# Interface mutations in a minibinder against a Chryseobacterium tissue inhibitor of metalloproteinase

The target is the tissue inhibitor of metalloproteinase from Chryseobacterium.

Target sequence: MKYQYIILILLLFIGCSVQKSHISQNSKIIKAELYKIDFKDSIIIYHIRNEKMDGVFAKERYCKINIKKQKLLRENKIYKFILEQERVDNHVSIVRDVDYYMAGYLIRKAGTPTIYYWNCLNVCGEYIIKEN

Starting minibinder sequence: MAKITITVTKEGDKNVVRIPSDRPVEEVKDGDQIVIKRENKADIVMRAKKSYIVRRGKDKKGNDVVVIQEAGSKKPVIIVIPKQ

Modelled complex:
């Protein structure tokens, strides 16, 4: 019974969208160490960290665009990643109690503090794309 | 185990989110999957370990967003669908 009231209250809050001006695009530049690269058949899983966070994202194994200003990603190097994640002005709870999968591979197990990012805009396959 | 598929497409310059229910919210139980299909991108698959509710919301630019909320939590989790 109380869950029904909580759901209704939350729906009204979000539905009212009184904080509409603060829902922004979910991309952010994060400087982080790439501490692990997991190669799978169809994807690559990238694990990143800095003093504030531990994160993970996955990309398609092979980059389909021509190389321009690209660097090969290496473990234990620091890069600036352009990461996509949902963001709201009110506190956003990371969905902790879900397993995230991509292409059938487990990317982030439920219950870990690791942040799952939906995309990294400046990574293509094994390469990070340098922007001027 | 149930699977709730959410489809994100682009109509003009806006993202459109479609959820397969006419109801304002969908309930997702422990063990269920939430699948987010995106144009020209791999699916994002979440397997729930708790009860969630899932619904469509809007951002200030009129783009649809997917809202996922833990049952019994006061803090929403909002998934804003990236452009494209």
């Amino acid at each position: 019974m109380k869950y029904q009231y909580i759901i209704l209250i939350l729906l009204l809050f979000i539905g009212c969208s009184v904080q509409k001006s603060h829902i922004s695009q979910n991309s952010k530049i994060i400087k982080a160490e790439l501490y692990k690269i997991d190669f799978k058949d169809s994807i690559i899983i990238y694990h990143i960290r800095n003093e504030k966070m531990d994160g993970v994202f996955a990309k398609e194994r092979y980059c389909k665009i021509n190389i321009k200003k690209q660097k090969l990603l290496r473990e234990n190097k620091i890069y600036k990643f352009i990461l996509e994640q949902e963001r709201v002005d009110n506190h956003v709870s990371i969905v902790r109690d879900v397993d995230y999968y991509m292409a059938g591979y487990l990317i982030r197990k439920a219950g870990t503090p690791t942040i799952y990012y939906w995309n990294c805009l400046n990574v293509c396959g094994e390469y990070i794309i340098k922007e001027n | 185990m149930a699977k709730i598929t959410i489809t994100v497409t682009k109509e003009g310059d806006k993202n459109v989110v479609r959820i397969p229910s006419d109801r304002p919210v969908e309930e997702v139980k422990d063990g269920d999957q939430i699948v987010i299909k995106r144009e020209n991108k791999a699916d994002i698959v979440m397997r729930a370990k708790k009860s969630y509710i899932v619904r469509r919301g809007k951002d200030k630019k009129g783009n649809d967003v997917v809202v996922i909320q833990e049952a019994g939590s006061k803090k929403p989790v909002i998934i804003v669908i990236p452009k494209q």

All structures and effects on binding described here are computed predictions, and none has been measured.

## The paired strand and the adjoining loop

In round 1, when Ile44Tyr+Lys60Tyr is introduced into the binder, the predicted complex is weaker, so the starting design remains the incumbent, the best design so far. Ile44, on binder strand 5, rests against the target's aromatic Tyr100, Tyr116 and Trp118, whereas loop residue Lys60 only grazes the target. The variant cannot be placed reliably. A tyrosine ring may crowd the aromatic patch, although the two mutations are not separated.

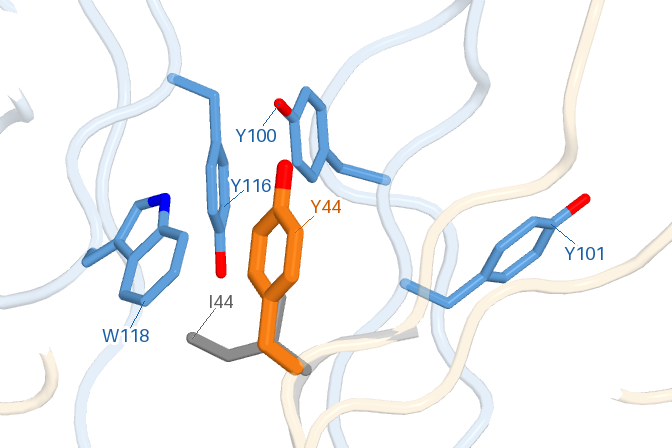
Ile44Tyr is overlaid on the incumbent's pose near target Tyr100, Tyr116 and Trp118, with the old side chain gray, the new one orange and target residues blue. Here and below, any dashes link polar atoms that lie close in one sampled model; the discussion ignores those that don't recur across predictions.

For Arg47Asp+Gln69Ser, in round 2, the computation gives weaker binding. The binder's Arg47, also on strand 5, forms a backbone hydrogen bond with target Asp99, while its Gln69, on strand 7, has no lasting contact. No dependable arrangement emerges for the variant. Aspartate could keep the backbone bond, but its negative charge plausibly suits this acidic stretch of the target less well than arginine does.

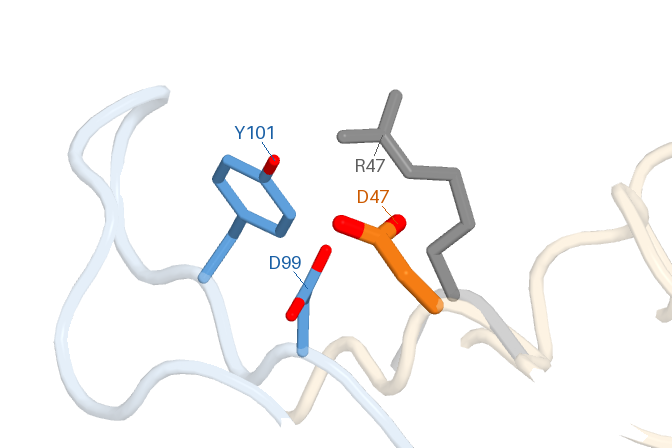
Arg47Asp is overlaid on the incumbent's pose beside target Asp99 and Tyr101.

The Met46Glu+Glu70Gln variant of round 3, set against the incumbent, is predicted to be a far weaker binder, and its position on the target is uncertain. On binder strand 7, Glu70Gln should relieve a repulsion with target Asp97. On strand 5, however, Met46 lies against target Val98 and Tyr100, and the cost of burying a carboxylate there probably outweighs any such relief.

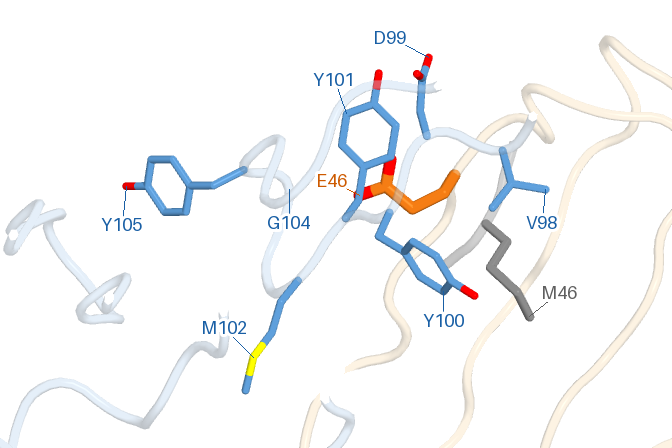
Met46Glu is superimposed on the incumbent's pose near target Val98, Tyr100 and Met102.

With Asp43His+Lys49Leu, in round 4, the binder likely ranks below the incumbent. Its loop residue Asp43 only brushes target Tyr101 and Met102. Its Lys49, in the loop after strand 5, forms a backbone hydrogen bond with target Asp97, lies against Asp97 and Ala110, and makes a salt bridge to Asp99. Leucine offers these aspartates no positive charge, a possible explanation that remains tentative without a trustworthy model of the variant complex.

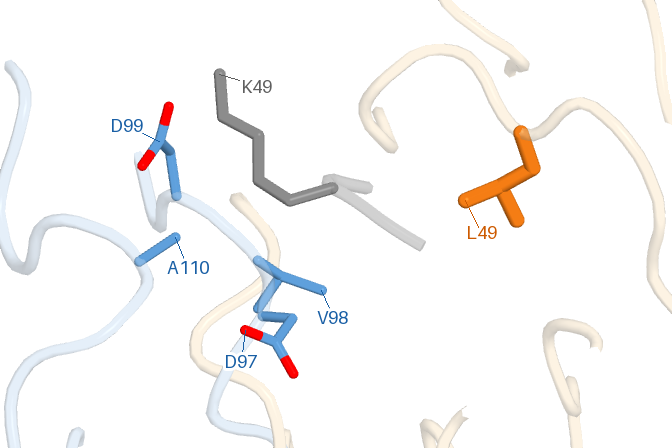
Lys49Leu is overlaid on the incumbent's pose among target Asp97, Asp99 and Ala110.

## The rim of the interface

When Lys58Trp+Ile78Lys is introduced in round 5, the modelled complex is about as tight as before, and the incumbent stays. Binder position 58, on strand 6, has no steady contact with either side chain, and loop position 78 goes from skimming target Val92 to skimming Arg87 and Val88. As the binder shifts, its Val80 gains a backbone hydrogen bond with target Arg87, and its Pro82 leaves target Trp118 for Asn26. These exchanges appear to cancel or to matter little.

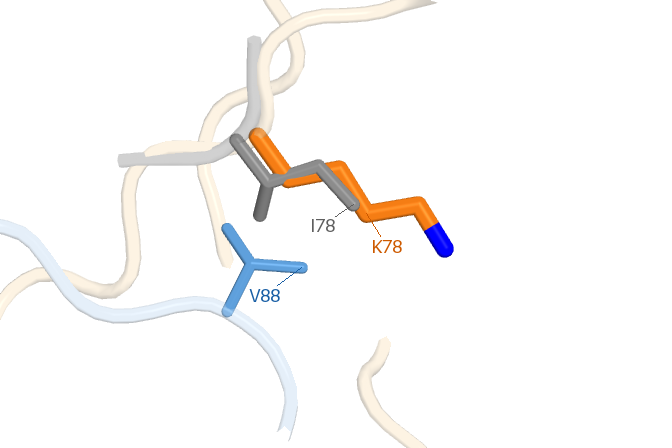
Ile78Lys is shown near target Val88, with the incumbent overlaid on the new pose.

## The target segment from Val95 to Asp99

Round 6 introduces Arg47Pro+Lys60Ala, for which weaker binding is computed. The variant finds no well-defined placement. Proline removes the binder's positive charge beside target Asp99, and because it lacks an amide hydrogen and constrains the backbone, it may also disturb strand pairing there. This seems a likelier cause than shortening the binder's peripheral Lys60, but neither is tested alone.

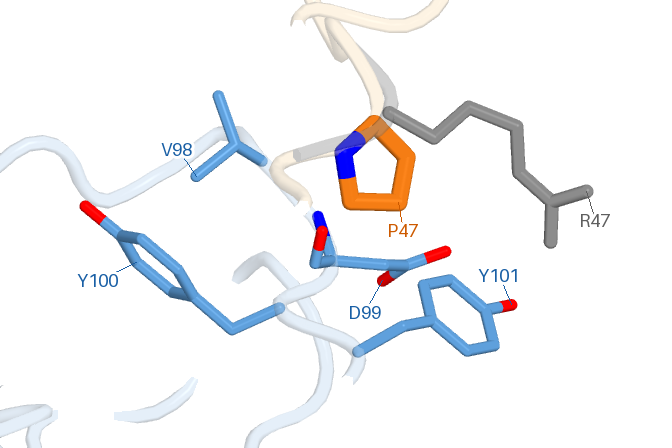
Arg47Pro is superimposed on the incumbent's pose along target Val98, Asp99, Tyr100 and Tyr101.

Set against the incumbent, the Lys49Tyr+Gly72Tyr variant of round 7 is a weaker binder in the prediction, and its contacts cannot be assigned with confidence. The binder's Gly72 sits in a loop without persistent target contact. Tyrosine at binder position 49, like leucine earlier, withdraws the charge facing target Asp97 and Asp99, suggesting that bulk cannot substitute for lysine. Replacing a flexible glycine may carry its own cost.

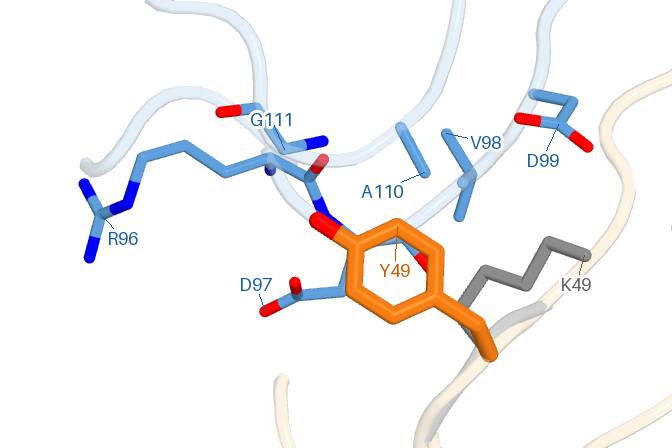
Lys49Tyr is overlaid on the incumbent's pose near target Asp97, Asp99 and Ala110.

With Val25Leu+Tyr52Phe, in round 8, the binder is predicted to rank far above the incumbent, and both mutations are carried forward. On binder strand 6, Tyr52 lies against target Val95 and Val98 and hydrogen bonds to the backbone of Asp97. Phe52 gives up that bond and, in a shifted pose, packs against Asp97 as well as the valines. A ring without a hydroxyl may settle more easily on this largely nonpolar surface. Binder loop position 25 makes no steady contact before or after, but Leu25 could contribute through the fold.

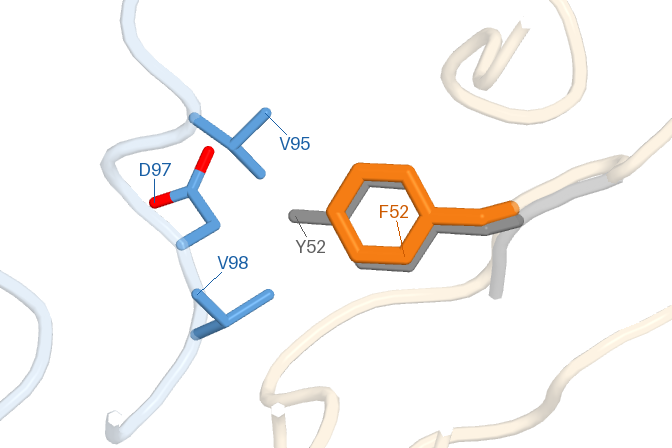
Tyr52Phe is shown against target Val95, Asp97 and Val98, with the previous binder overlaid on the new pose.

## The aromatic patch

When Ile44Trp+Arg47Gln is introduced into the new incumbent in round 9, the predicted complex is weaker. The binder's Trp44 keeps contact with target Tyr100, Tyr116 and Trp118 and adds a hydrogen bond to Tyr116. Its Gln47 preserves arginine's backbone bond to target Asp99 and contact with Tyr101. Yet the binder moves, and its Ile36 parts from target Trp118. The larger ring may displace neighbouring packing, and the lost charge may also matter.

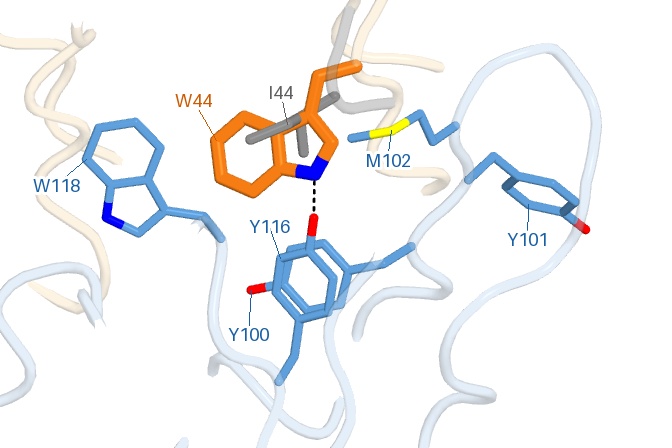
Ile44Trp is shown among target Tyr100, Tyr116 and Trp118.

Computed binding for Ile44Trp+Val77Tyr, in round 10, is far weaker, with no reliable bound arrangement. In the incumbent, Ile44 occupies the aromatic patch and loop residue Val77 lightly touches target Ser93 and Ile94. Another loss with tryptophan supports the idea that the patch has limited room, although the greater penalty here may reflect the added bulk at position 77.

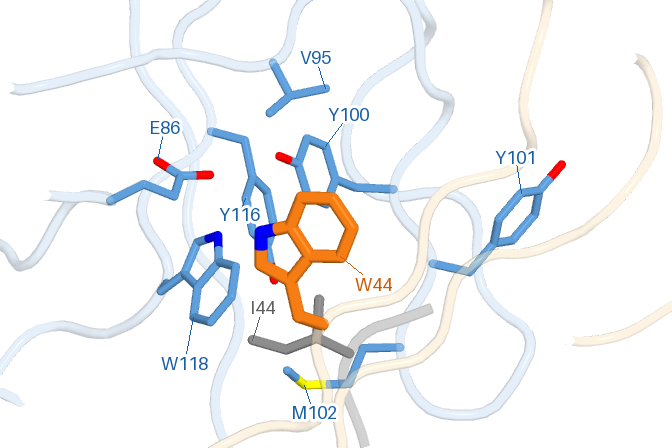
Ile44Trp is overlaid on the incumbent's pose near target Val95, Tyr100, Tyr116 and Trp118.

The Lys41Ser+Ile44Ser variant of round 11 is modelled as a far weaker binder than the incumbent, and its placement is again unresolved. Binder loop residue Lys41 has only glancing contact with target Glu60 and Asn119, so suspicion falls on Ser44, probably too small and polar to cover the target's rings. Taken with the tyrosine and tryptophan variants, this suggests a preference for a medium-sized hydrophobic side chain.

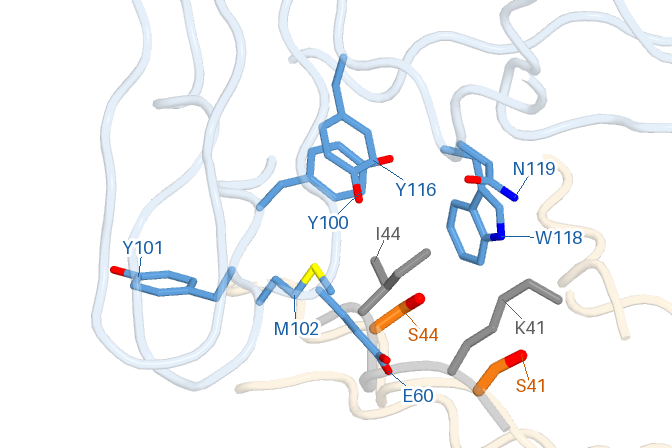
Lys41Ser+Ile44Ser is shown with target Glu60, Tyr100, Tyr116, Trp118 and Asn119.

## The surface around target Met102

With Ala42Leu+Pro82Val, in round 12, the binder likely ranks above the incumbent, and it takes that role with both loop mutations retained. Its Ala42 touches only target Met102, whereas Leu42 also reaches Glu60. Its Pro82 rests on target Glu84 and Trp118, contacts that Val82 abandons. The pose shifts, separating binder Arg47 from target Tyr101 and breaking the salt bridge from binder Lys49 to target Asp99, which thus appears dispensable. Leucine's broader coverage is a plausible source of the gain, but it is not isolated.

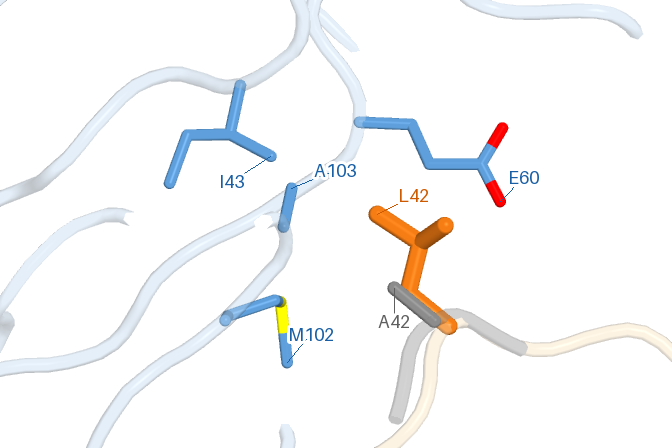
Ala42Leu is shown beside target Ile43, Glu60, Met102 and Ala103.

When Leu42Ile+Phe52Leu is introduced in round 13, the computed complex is far weaker. The binder's Ile42 retains target Glu60 and Met102 and adds Ala103, but its Leu52 merely grazes Val98, where phenylalanine covers Val95, Asp97 and Val98. In the shifted pose, binder Arg38 loses a hydrogen bond to the backbone of target Trp118, and binder Ile44 leaves target Tyr116. The contacts point toward the missing ring, without excluding an effect of the altered branching at position 42.

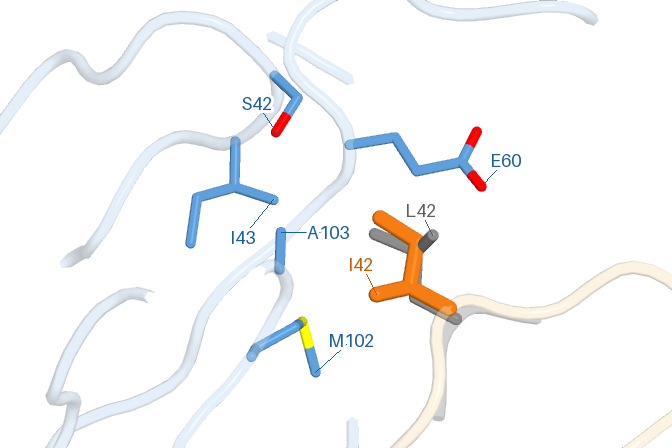
Leu42Ile is shown beside target Glu60, Met102 and Ala103.

## The flanking loop and the centre of the interface

For Ile78Lys+Val80Arg, in round 14, the calculation yields weaker binding. As the binder repositions, its loop residue 78 loses faint contact with target Glu86 and Arg87, and its residue 80 trades a light touch on Glu86 for one on Val88. Such marginal contacts do not explain the loss. The tolerance of Ile78Lys in round 5 hints at Val80Arg, though the background differs.

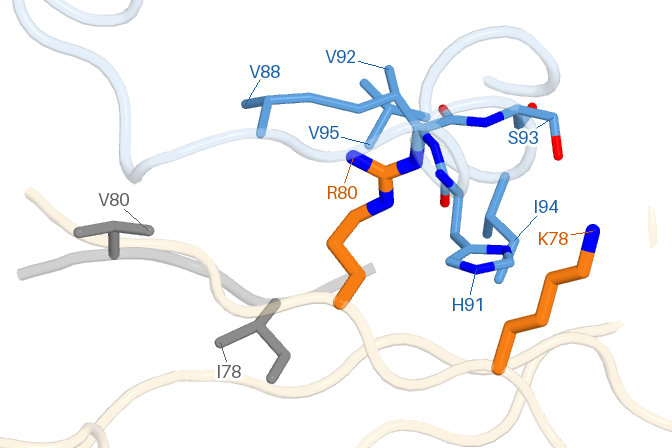
Ile78Lys+Val80Arg is shown near target Val88, His91 and Val92, with the incumbent overlaid on the new pose.

Compared with the incumbent, the Met46Tyr+Val77Arg variant of round 15 is expected to be a weaker binder. Its Tyr46 keeps methionine's partners, target Val98 and Tyr100, and both touches and hydrogen bonds to Tyr116. Its residue 77 leaves target Val95 for Asn90 and Ile94, bonding to Ser93. Meanwhile the binder shifts: its Arg38 loses the bond to target Trp118, its Ile44 the contact with Tyr116, and its Lys49 the contact with Asp99. The new interactions seem not to repay those displaced.

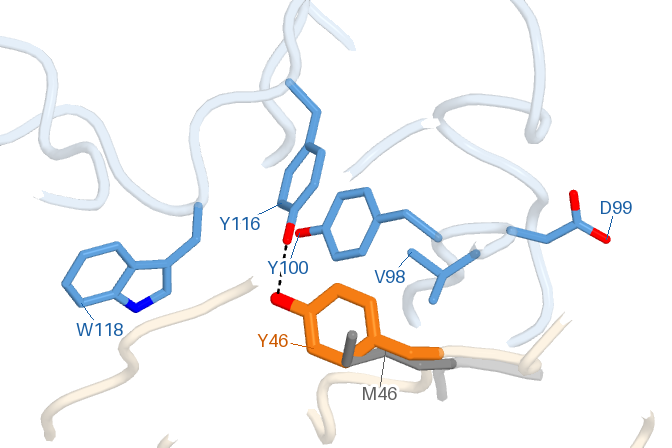
Met46Tyr is shown near target Val98, Tyr100 and Tyr116, with the incumbent overlaid on the new pose.

With Lys49Asp+Ile68Val, in round 16, the binder likely ranks far below the incumbent. Its Lys49 forms a backbone hydrogen bond with target Asp97 and lies along Asp97, Val98, Asp99 and Ala110. Asp49 loses the bond and touches only Asp97, setting like charges together. Binder Arg47 regains target Tyr101, evidently without compensating. Since binder position 68, on strand 7, has no stable contact in either form, the charge reversal is the more probable cause.

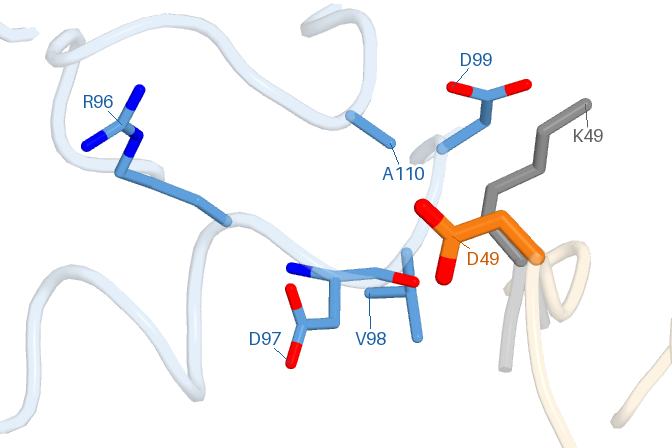
Lys49Asp is shown among target Asp97, Val98, Asp99 and Ala110.

## What the target asks of a binder

The best design overall is that of round 12, which carries Val25Leu+Ala42Leu+Tyr52Phe+Pro82Val. It is predicted to bind far better than the starting design, and its interface is modelled with confidence.

Final sequence: MAKITITVTKEGDKNVVRIPSDRPLEEVKDGDQIVIKRENKLDIVMRAKKSFIVRRGKDKKGNDVVVIQEAGSKKPVIIVIVKQ

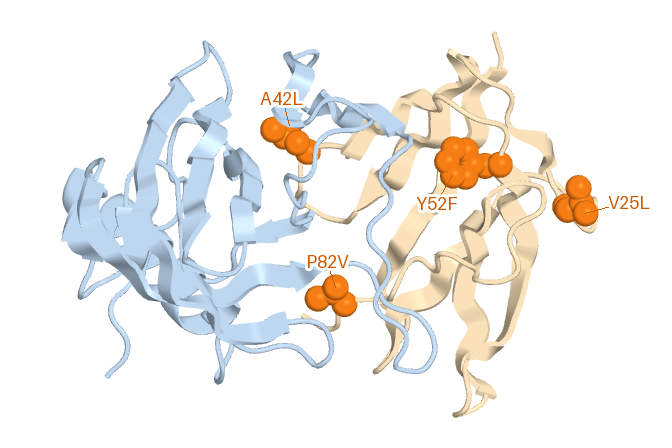
The whole final complex is shown with the target pale blue, the binder pale orange and the side chains that differ from the start as orange spheres.

Because mutations always arrive in pairs, the preferences of single positions remain inferences. The predictions favor a binder whose Val45, Arg47 and Lys49 pair through the backbone with target Tyr101, Asp99 and Asp97, with well-fitted hydrophobic side chains alongside. These are isoleucine at binder position 44 against target Tyr100, Tyr116 and Trp118, flexible methionine at 46 against Val98 and Tyr100, phenylalanine at 52 over Val95 and Val98, and leucine at 42 reaching Glu60 and Met102. Near the target's aspartates, they favor keeping the binder's positive Arg47 and Lys49, while its unmutated Lys50 supplies a salt bridge to Asp97.

The predictions disfavor acidic residues at binder positions 46, 47 and 49, proline in the paired strand, uncharged replacements for Lys49, aromatic rings at 44 or 46, serine at 44 and leucine at 52. They also caution against gaining a hydrogen bond at the expense of existing contacts, such as those of binder Ile36 and Arg38 with target Trp118: on this surface, close nonpolar fit around an intact strand pairing appears to count for more.